The target is a saposin B-type domain-containing protein from Aspergillaceae.

Target sequence: MKLTLLTMLSALSVTWAIPFTSGADNVLARRDAECDFCKDVNGRMIQEIGNFRTEEKIVSTLENICSLYKRSEQSKCDNFIEKNANELIHILVEESDPSAACTLLGSCV

Starting binder, a nanobody numbered sequentially along its chain: QVQLVESGGGLVQAGGSLRLSCAASRRSLFLYNIAWFRQAPGKEREFVAKISWDGGSTTYGDSVKGRFTISRDNAEYLVYLQMDSLKPEDTAVYYCAAIILTYDSTRPSDYHYWGQGTQVTVSS

Backbone model:
């Protein structure tokens, strides 16, 4: 018999320590990961675009940005770019803060 | 930079069919609206058909409406031009061209990336 019973038999003290039992915790962890990935991509985008924020430069950067990721993450990067390409072009013409860009995309709160 | 390569051209009898393919060198084809243009000897490039980056919108030149169909497969990085009911006046070099997805145009001068072209010859 597991002593986590004490957590299971008396639910009082476990409310703060049970990460596996909360769907809200899983949703928050997923949203945090989506936000972090969005900021990582946009940070790399902004660095590669530099000071010339034309739609052509942004598209050129979008074409190559996923090659900067290791192969196991390239599909995730490709999906992110495919989903957001049109909006990213419009946002990154003026936005130079990755967190702000990701809030505009809805990946961050 | 996207690179485009056309294929599928050839000689065909009037009334026949051909399917042209435009292959992108990279998986970035979804960043572009794609058009087909054609050029007969001594003439300017003529708009044939265009398709939006997501495949949601197509437009055709008046001379090809009802006979040609443009489509795209972004998963395979391909754009197709199905040409049916071919006529001798369809004889030309056919070019695939790309413009970034935020623009919409039927003018050759607005397109930045071009393939080398594929010859289509329609004999009577």
């Amino acid at each position: 018999m597991k002593l986590t019973l004490l957590t299971m038999l008396s639910a009082l003290s476990v409310t703060w320590a049970i990460p596996f039992t909360s769907g809200a915790d899983n949703v928050l962890a997923r949203r945090d990961a989506e936000c972090d990935f969005c900021k990582d991509v946009n940070g790399r985008m902004i660095q590669e675009i530099g000071n010339f924020r034309t739609e052509e430069k942004i598209v050129s950067t979008l074409e190559n940005i996923c090659s900067l990721y290791k192969r196991s993450e390239q599909s995730k990067c490709d999906n992110f770019i495919e989903k957001n390409a049109n909006e990213l072009i419009h946002i990154l013409v003026e936005e130079s803060d990755p967190s702000a860009a990701c809030t505009l995309l809805g990946s961050c709160v | 930079q996207v690179q485009l390569v056309e294929s599928g051209g050839g000689l065909v009898q009037a009334g026949g069919s051909l399917r042209l393919s435009c292959a992108a060198s990279r998986r970035s084809l979804f960043l572009y609206n794609i058009a087909w243009f054609r050029q007969a000897p001594g003439k300017e490039r003529e708009f044939v058909a265009k398709i939006s980056w997501d495949g949601g919108s197509t437009t055709y030149g008046d001379s090809v409406k009802g006979r040609f169909t443009i489509s795209r497969d972004n998963a395979e990085y391909l754009v197709y031009l199905q040409m049916d009911s071919l006529k001798p006046e369809d004889t030309a070099v056919y070019y695939c061209a790309a413009i970034i997805l935020t623009y919409d145009s039927t003018r050759p001068s607005d397109y930045h990336y071009w393939g080398q072209g594929t010859q289509v010859t329609v004999s009577s």

All structures and effects on binding described here are computed predictions, not measurements.

The first mutant combines Ser28 to Leu in the binder's CDR1 loop with Leu101 to Pro in CDR3, and it is predicted to destabilize the complex. In the starting design, Ser28 rests against the target's Glu63, while Leu101 lies on its Asn86 and Ile89. The mutant cannot be placed on the target with confidence. Proline may distort the loop, or leucine may crowd Glu63, but the two effects cannot be separated. The starting design remains the current lead.

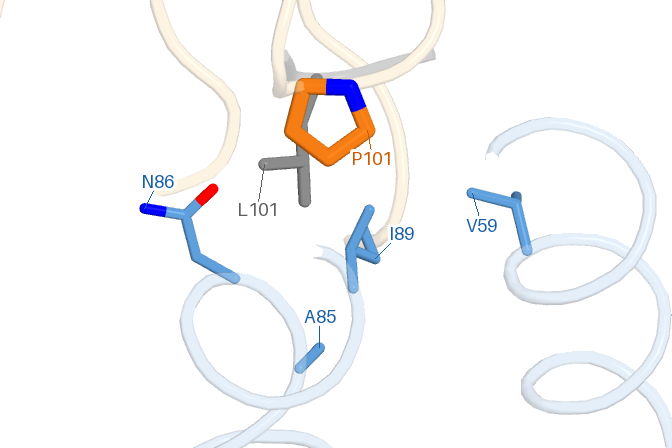
Leu101 to Pro near target Val59, Ala85, Asn86 and Ile89, with the old side chain gray, the new one orange and the target's residues blue. Only one of the repeated predictions is pictured each time, with dashes for its possible hydrogen bonds; the text goes by what most predictions agree on, which may be fewer bonds.

Tyr103 to Arg, in CDR3, is predicted to boost binding. The tyrosine only grazes the target's Glu55, whereas the arginine forms a salt bridge with it. A long, flexible side chain ending in a positive charge suits an exposed carboxylate, which probably explains the gain. This mutant becomes the current lead, and Arg103 is carried forward.

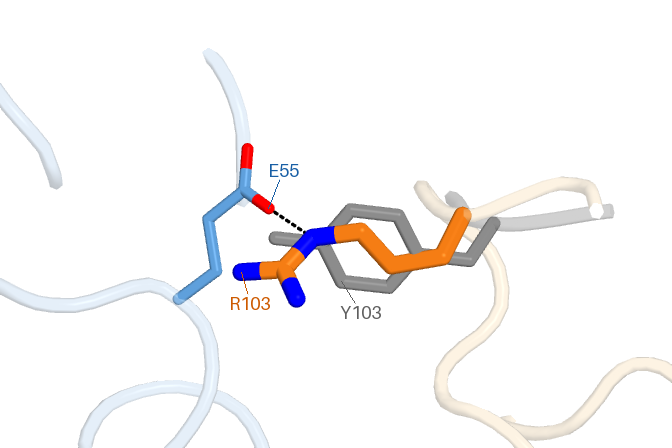
Tyr103 to Arg beside target Glu55.

Leu31 to Asn, in CDR1, is computed to be strongly unfavorable, and the swap is dropped. Leu31 nestles against Val59, Leu62 and Glu63 on a target helix, and with asparagine there no reliable binding pose emerges. The two side chains are similar in size, so the likely problem is a polar amide facing hydrophobic groups that cannot satisfy its hydrogen bonds.

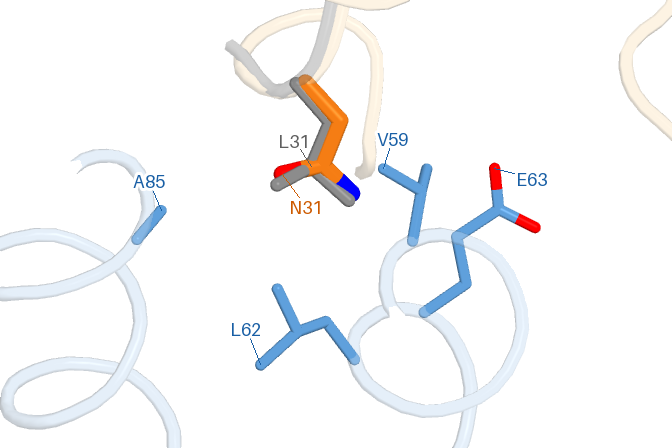
Leu31 to Asn, overlaid on the earlier design's pose, with target Val59, Leu62, Glu63 and Ala85.

Arg103 to Pro is predicted to be very damaging. Proline has no charge with which to replace the salt bridge to the target's Glu55, and the binder's placement becomes uncertain. Its ring also restricts the backbone, so it may disturb the neighboring CDR3 residues that touch the target. The current lead keeps its arginine.

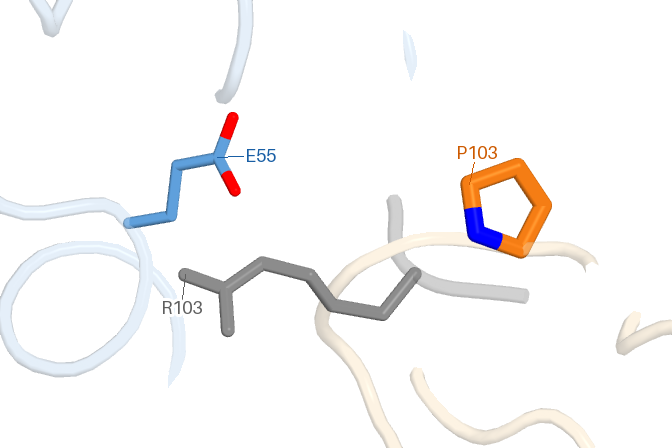
Arg103 to Pro, overlaid on the earlier design's pose, with target Glu55.

A mutant pairing Phe30 to Tyr in CDR1 with Trp53 to Tyr in CDR2 is superior by the score. Phe30 lies against the target's Ile81, Glu82 and Ala85, and Tyr30 retains the first two. Trp53 leans on the target's Asn86, which the smaller Tyr53 only brushes. These slimmer contacts do not explain the improvement, and neither swap can be credited alone. Both tyrosines join Arg103 in the current lead.

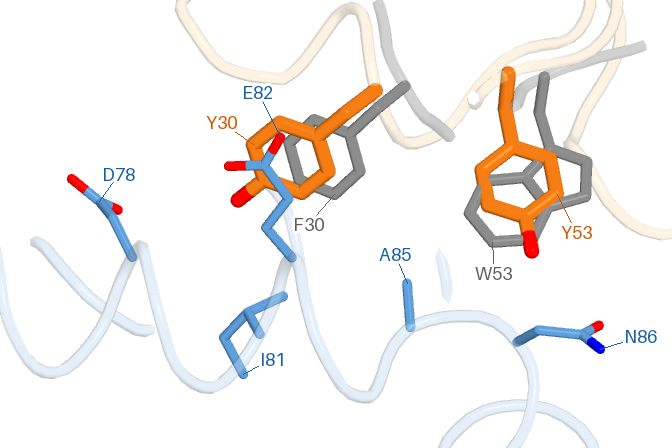
Phe30 to Tyr and Trp53 to Tyr, with target Asp78, Ile81, Glu82, Ala85 and Asn86.

Together, Ile100 to Val and Leu101 to His are predicted to diminish binding sharply. In the current lead, these CDR3 neighbors cover two patches of the target: Ile100 meets Glu55, Glu56 and Val59, and Leu101 meets Ala85, Asn86 and Ile89. The mutant has no dependable pose. Valine shortens one hydrophobic side chain and histidine makes the other polar, so either could be responsible. Neither is kept.

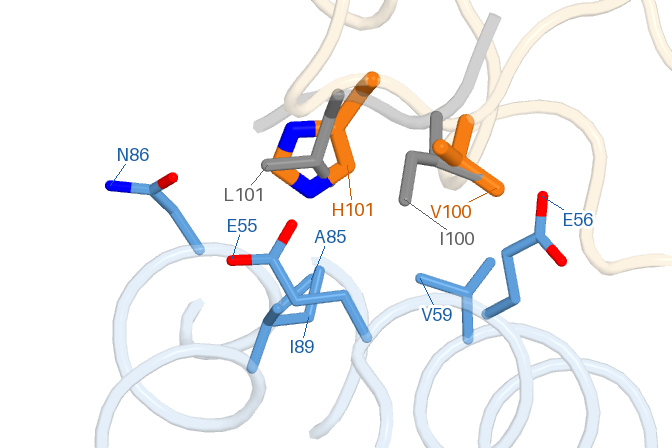
Ile100 to Val and Leu101 to His, with target Glu55, Glu56, Val59, Ala85, Asn86 and Ile89.

Tyr32 to Phe in CDR1, made alongside Tyr53 to Phe, is computed to be unfavorable. Each swap removes a hydroxyl. Phe32 still sits against the target's Val59 and Glu63 but cannot make the tyrosine's hydrogen bond to Glu63, and the backbone of the binder's Gln1 loses its bond to that glutamate too. Phe53 gives up the faint touch on the target's Asn86. The missing hydrogen bonds are a plausible cause, though position 53 may contribute. Both tyrosines stay.

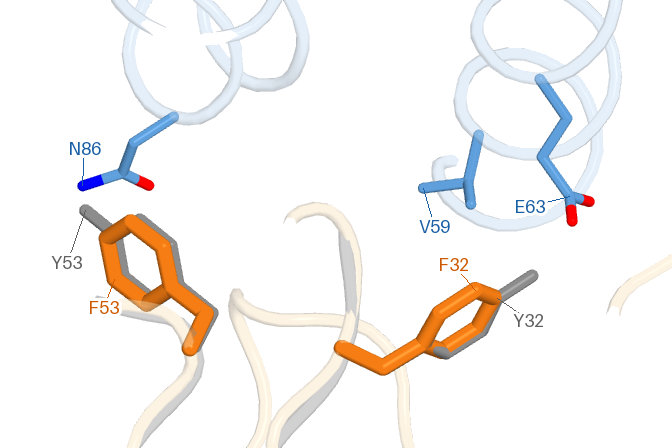
Tyr32 to Phe and Tyr53 to Phe, with target Val59, Glu63 and Asn86.

With Arg27 to His and Leu31 to Ile, both in CDR1, the mutant is far inferior by the score and is set aside. Arg27 lies along the target's Asp78 and forms a salt bridge with it, while histidine offers only a hydrogen bond. Ile31 touches the same three target residues as leucine. Elsewhere, the binder's Tyr30 and Asn74 gain hydrogen bonds to the target's Asp78 and Glu82, respectively. CDR3, however, loses the Ile100 and Arg103 contacts with target Glu56 and the packing of Thr102 against Glu55. The binder seems to shift, gaining at one edge and loosening at the other.

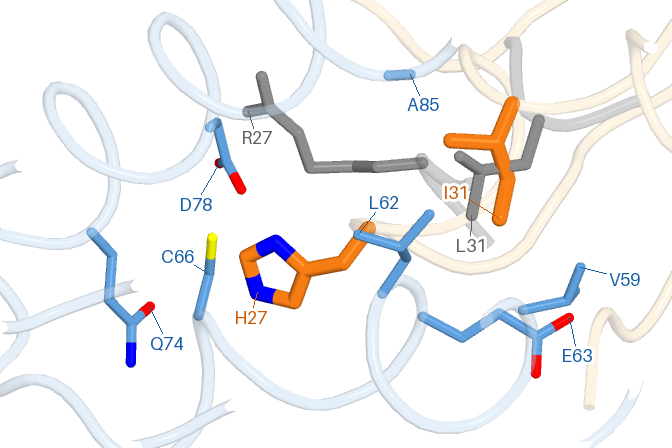
Arg27 to His and Leu31 to Ile, with target residues including Val59, Leu62, Glu63 and Asp78.

Ile100 to His is predicted to destabilize the complex severely, so the current lead stands. Histidine keeps touching the target's Glu56 and Val59 and adds a hydrogen bond to Glu56, but it leaves Glu55. Three other binder residues also lose contacts: Arg103 its salt bridge to Glu55, Tyr32 its packing on Val59, and Gln1 its backbone bond to Glu63. The flat, polar ring probably fits poorly here, and one new hydrogen bond does not appear to repay the disruption.

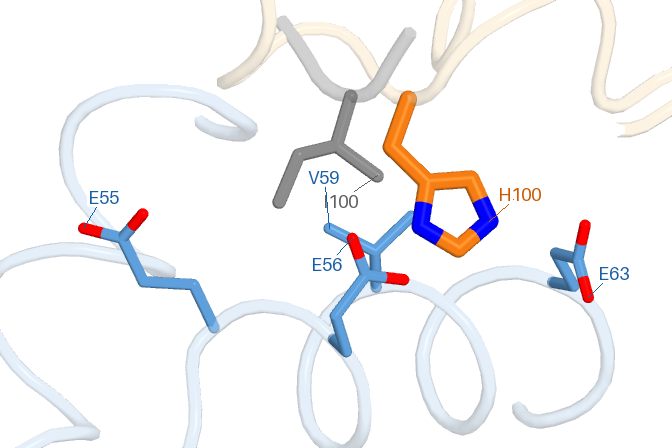
Ile100 to His, with target Glu55, Glu56, Val59 and Glu63.

On its own, Leu31 to Ile is predicted to be highly damaging. The target's Val59, Leu62 and Glu63 all remain in contact, the binder's Tyr30 gains packing and a hydrogen bond at target Asp78, and Ile100 loses touch with target Glu56. These modest changes hardly account for so large a drop. Isoleucine branches closer to the backbone than leucine does, so shape may matter here as well as hydrophobicity. This swap alone could also explain the poor result when it is paired with Arg27 to His, leaving the histidine's effect unresolved. Leu31 is retained.

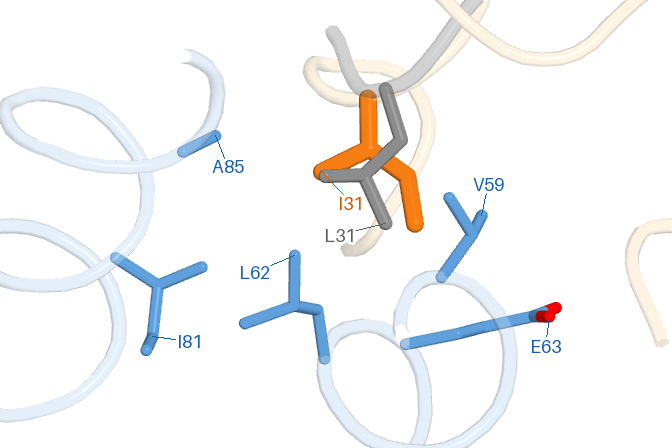
Leu31 to Ile, with target Val59, Leu62, Glu63, Ile81 and Ala85.

Tyr32 to Val is predicted to diminish binding greatly and is not adopted. Tyrosine lays its ring against the target's Val59 and Glu63 and hydrogen bonds to the latter, while the valine mutant finds no convincing pose. The earlier mutant containing Phe32 keeps its pose and suffers less, which suggests that the ring provides support even without the hydroxyl.

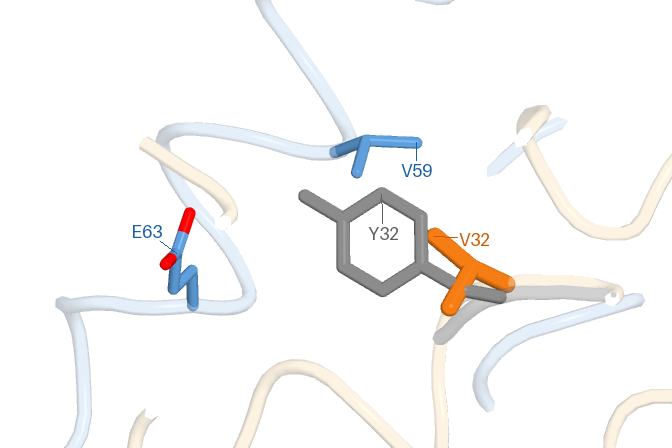
Tyr32 to Val, with target Val59 and Glu63.

Combining Leu31 to Pro with Ile100 to Val is computed to be very unfavorable. Both original side chains touch the target's Val59, one from CDR1 and the other from CDR3, and once they are replaced the binding arrangement is uncertain. Given the other results at position 31, proline is a reasonable suspect, but the valine's share is unknown. The current lead is unchanged.

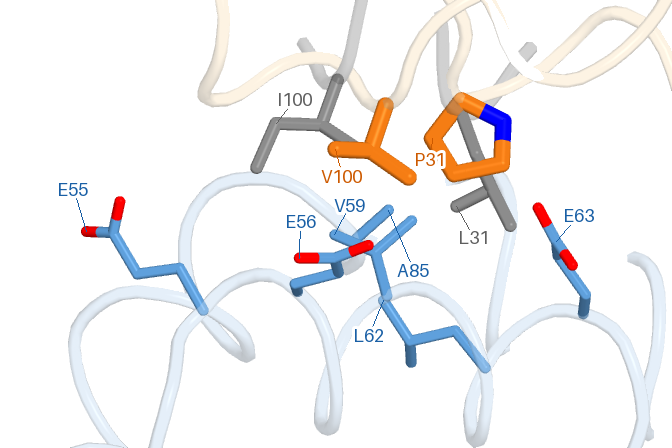
Leu31 to Pro and Ile100 to Val, with target Glu55, Glu56, Val59, Leu62, Glu63 and Ala85.

Arg27 to Tyr plus Leu101 to Tyr gives a mutant that is much inferior by the score. The first swap removes the charge that pairs with the target's Asp78. The second puts a large ring where leucine fits against the target's Ala85, Asn86 and Ile89. No trustworthy pose results, and lost attraction, crowding or both could be the reason. Both swaps are discarded.

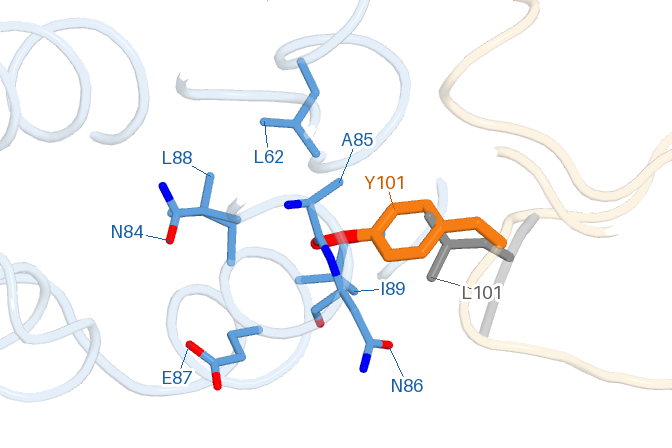
Leu101 to Tyr, with target residues including Leu62, Ala85, Asn86 and Ile89.

Leu101 to Phe is predicted to destabilize the complex markedly. The ring keeps the target's Ala85 and Ile89 and reaches Leu62, but loses Asn86. The binder's Arg27 gains contact with target Gln74, and Tyr30 with target Asp78. Meanwhile, Leu31 and Tyr32 both come away from the target's Val59, and Gln1 loses its bond to Glu63. The extra bulk may be levering CDR1 out of place, so Leu101 stays.

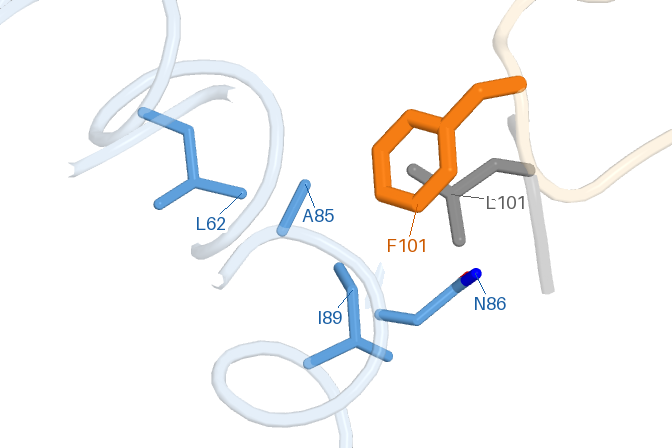
Leu101 to Phe, with target Leu62, Ala85, Asn86 and Ile89.

Tyr30 to Ser is computed to be unfavorable. The tyrosine ring spans the target's Ile81 and Glu82, whereas serine scarcely reaches Glu82 and misses Ile81. Both side chains carry a hydroxyl, so the loss probably comes from the surface the ring covers. The current lead keeps Tyr30.

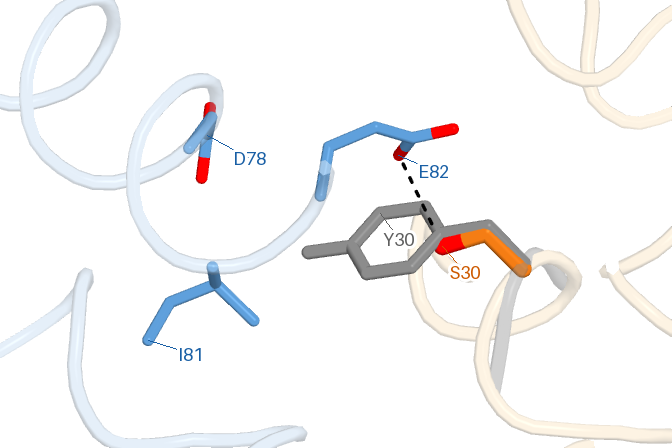
Tyr30 to Ser, with target Asp78, Ile81 and Glu82.

Ile100 to Leu, together with Arg103 to Asn, is predicted to be severely damaging. Leucine holds on to the target's Val59 but not Glu55 or Glu56. Arg103 forms salt bridges with both glutamates in the current lead, and the short, neutral asparagine makes no lasting contact. The binder's Tyr32 also leaves Val59, while its Tyr30 and Asn74 gain hydrogen bonds to target Asp78 and Glu82. A weaker hold on the glutamate pair is the likely cause, though both swaps affect it. Neither is carried forward.

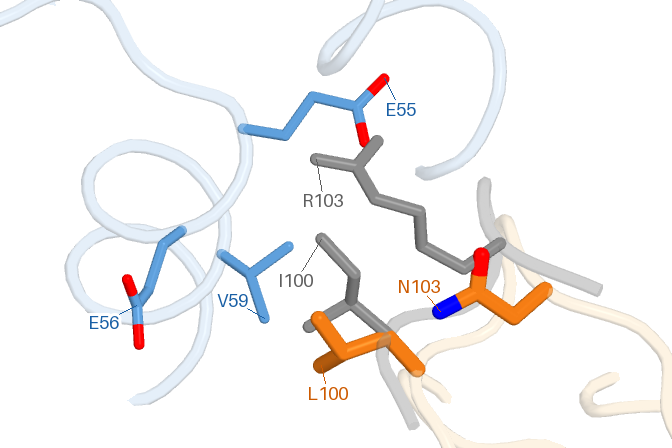
Ile100 to Leu and Arg103 to Asn, with target Glu55, Glu56 and Val59.

The best design overall carries Phe30 to Tyr, Trp53 to Tyr and Tyr103 to Arg. It is far superior to the starting nanobody by the score, and its predicted interface is of moderate confidence.

Final sequence: QVQLVESGGGLVQAGGSLRLSCAASRRSLYLYNIAWFRQAPGKEREFVAKISYDGGSTTYGDSVKGRFTISRDNAEYLVYLQMDSLKPEDTAVYYCAAIILTRDSTRPSDYHYWGQGTQVTVSS

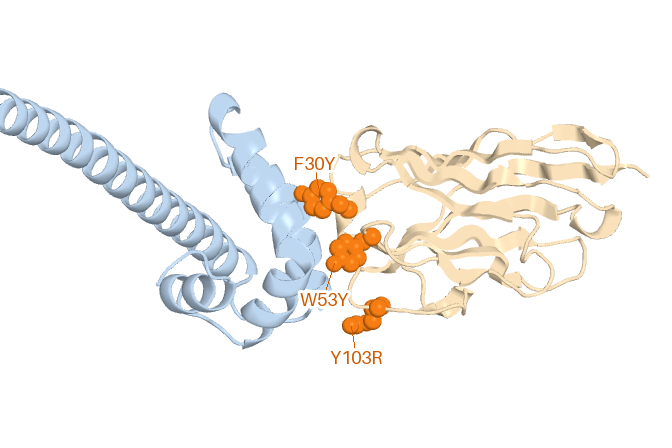
The whole final complex, with the target pale blue, the binder pale orange and the side chains that differ from the start as orange spheres.

Against this helical target surface, the predictions favor closely fitted hydrophobic side chains flanked by polar and positively charged ones. Binder positions 31, 100 and 101 appear to carry the core: leucine at 31 against target Val59, Leu62 and Glu63, isoleucine at 100 against Glu55, Glu56 and Val59, and leucine at 101 against Ala85, Asn86 and Ile89. Aromatic rings are favored beside them, with Tyr30 covering target Ile81 and Glu82, and Tyr32 resting on Val59 while hydrogen bonding to Glu63.

Around that core, the target's acidic residues invite positive charge. The clearest case is the binder's Arg103, facing Glu55 and Glu56. Its Arg27 pairs with target Asp78, although that arginine is never changed alone. The binder's Arg26 and Thr102 add hydrogen bonds to target Asn64 and Glu55, but their importance is untested, and Tyr53 makes little direct contact.

The predictions argue against polar side chains in the core, small residues at 30 or 32, and proline in the contacting stretch of CDR3. Even conservative hydrophobic swaps, such as isoleucine at 31 or phenylalanine at 101, are disfavored. An added hydrogen bond is no assurance either, since the one from Tyr30 to target Asp78 appears only in mutants that fare far worse. The favored binder keeps CDR1 and CDR3 seated together around the target's Val59 while reaching its glutamate pair with arginine.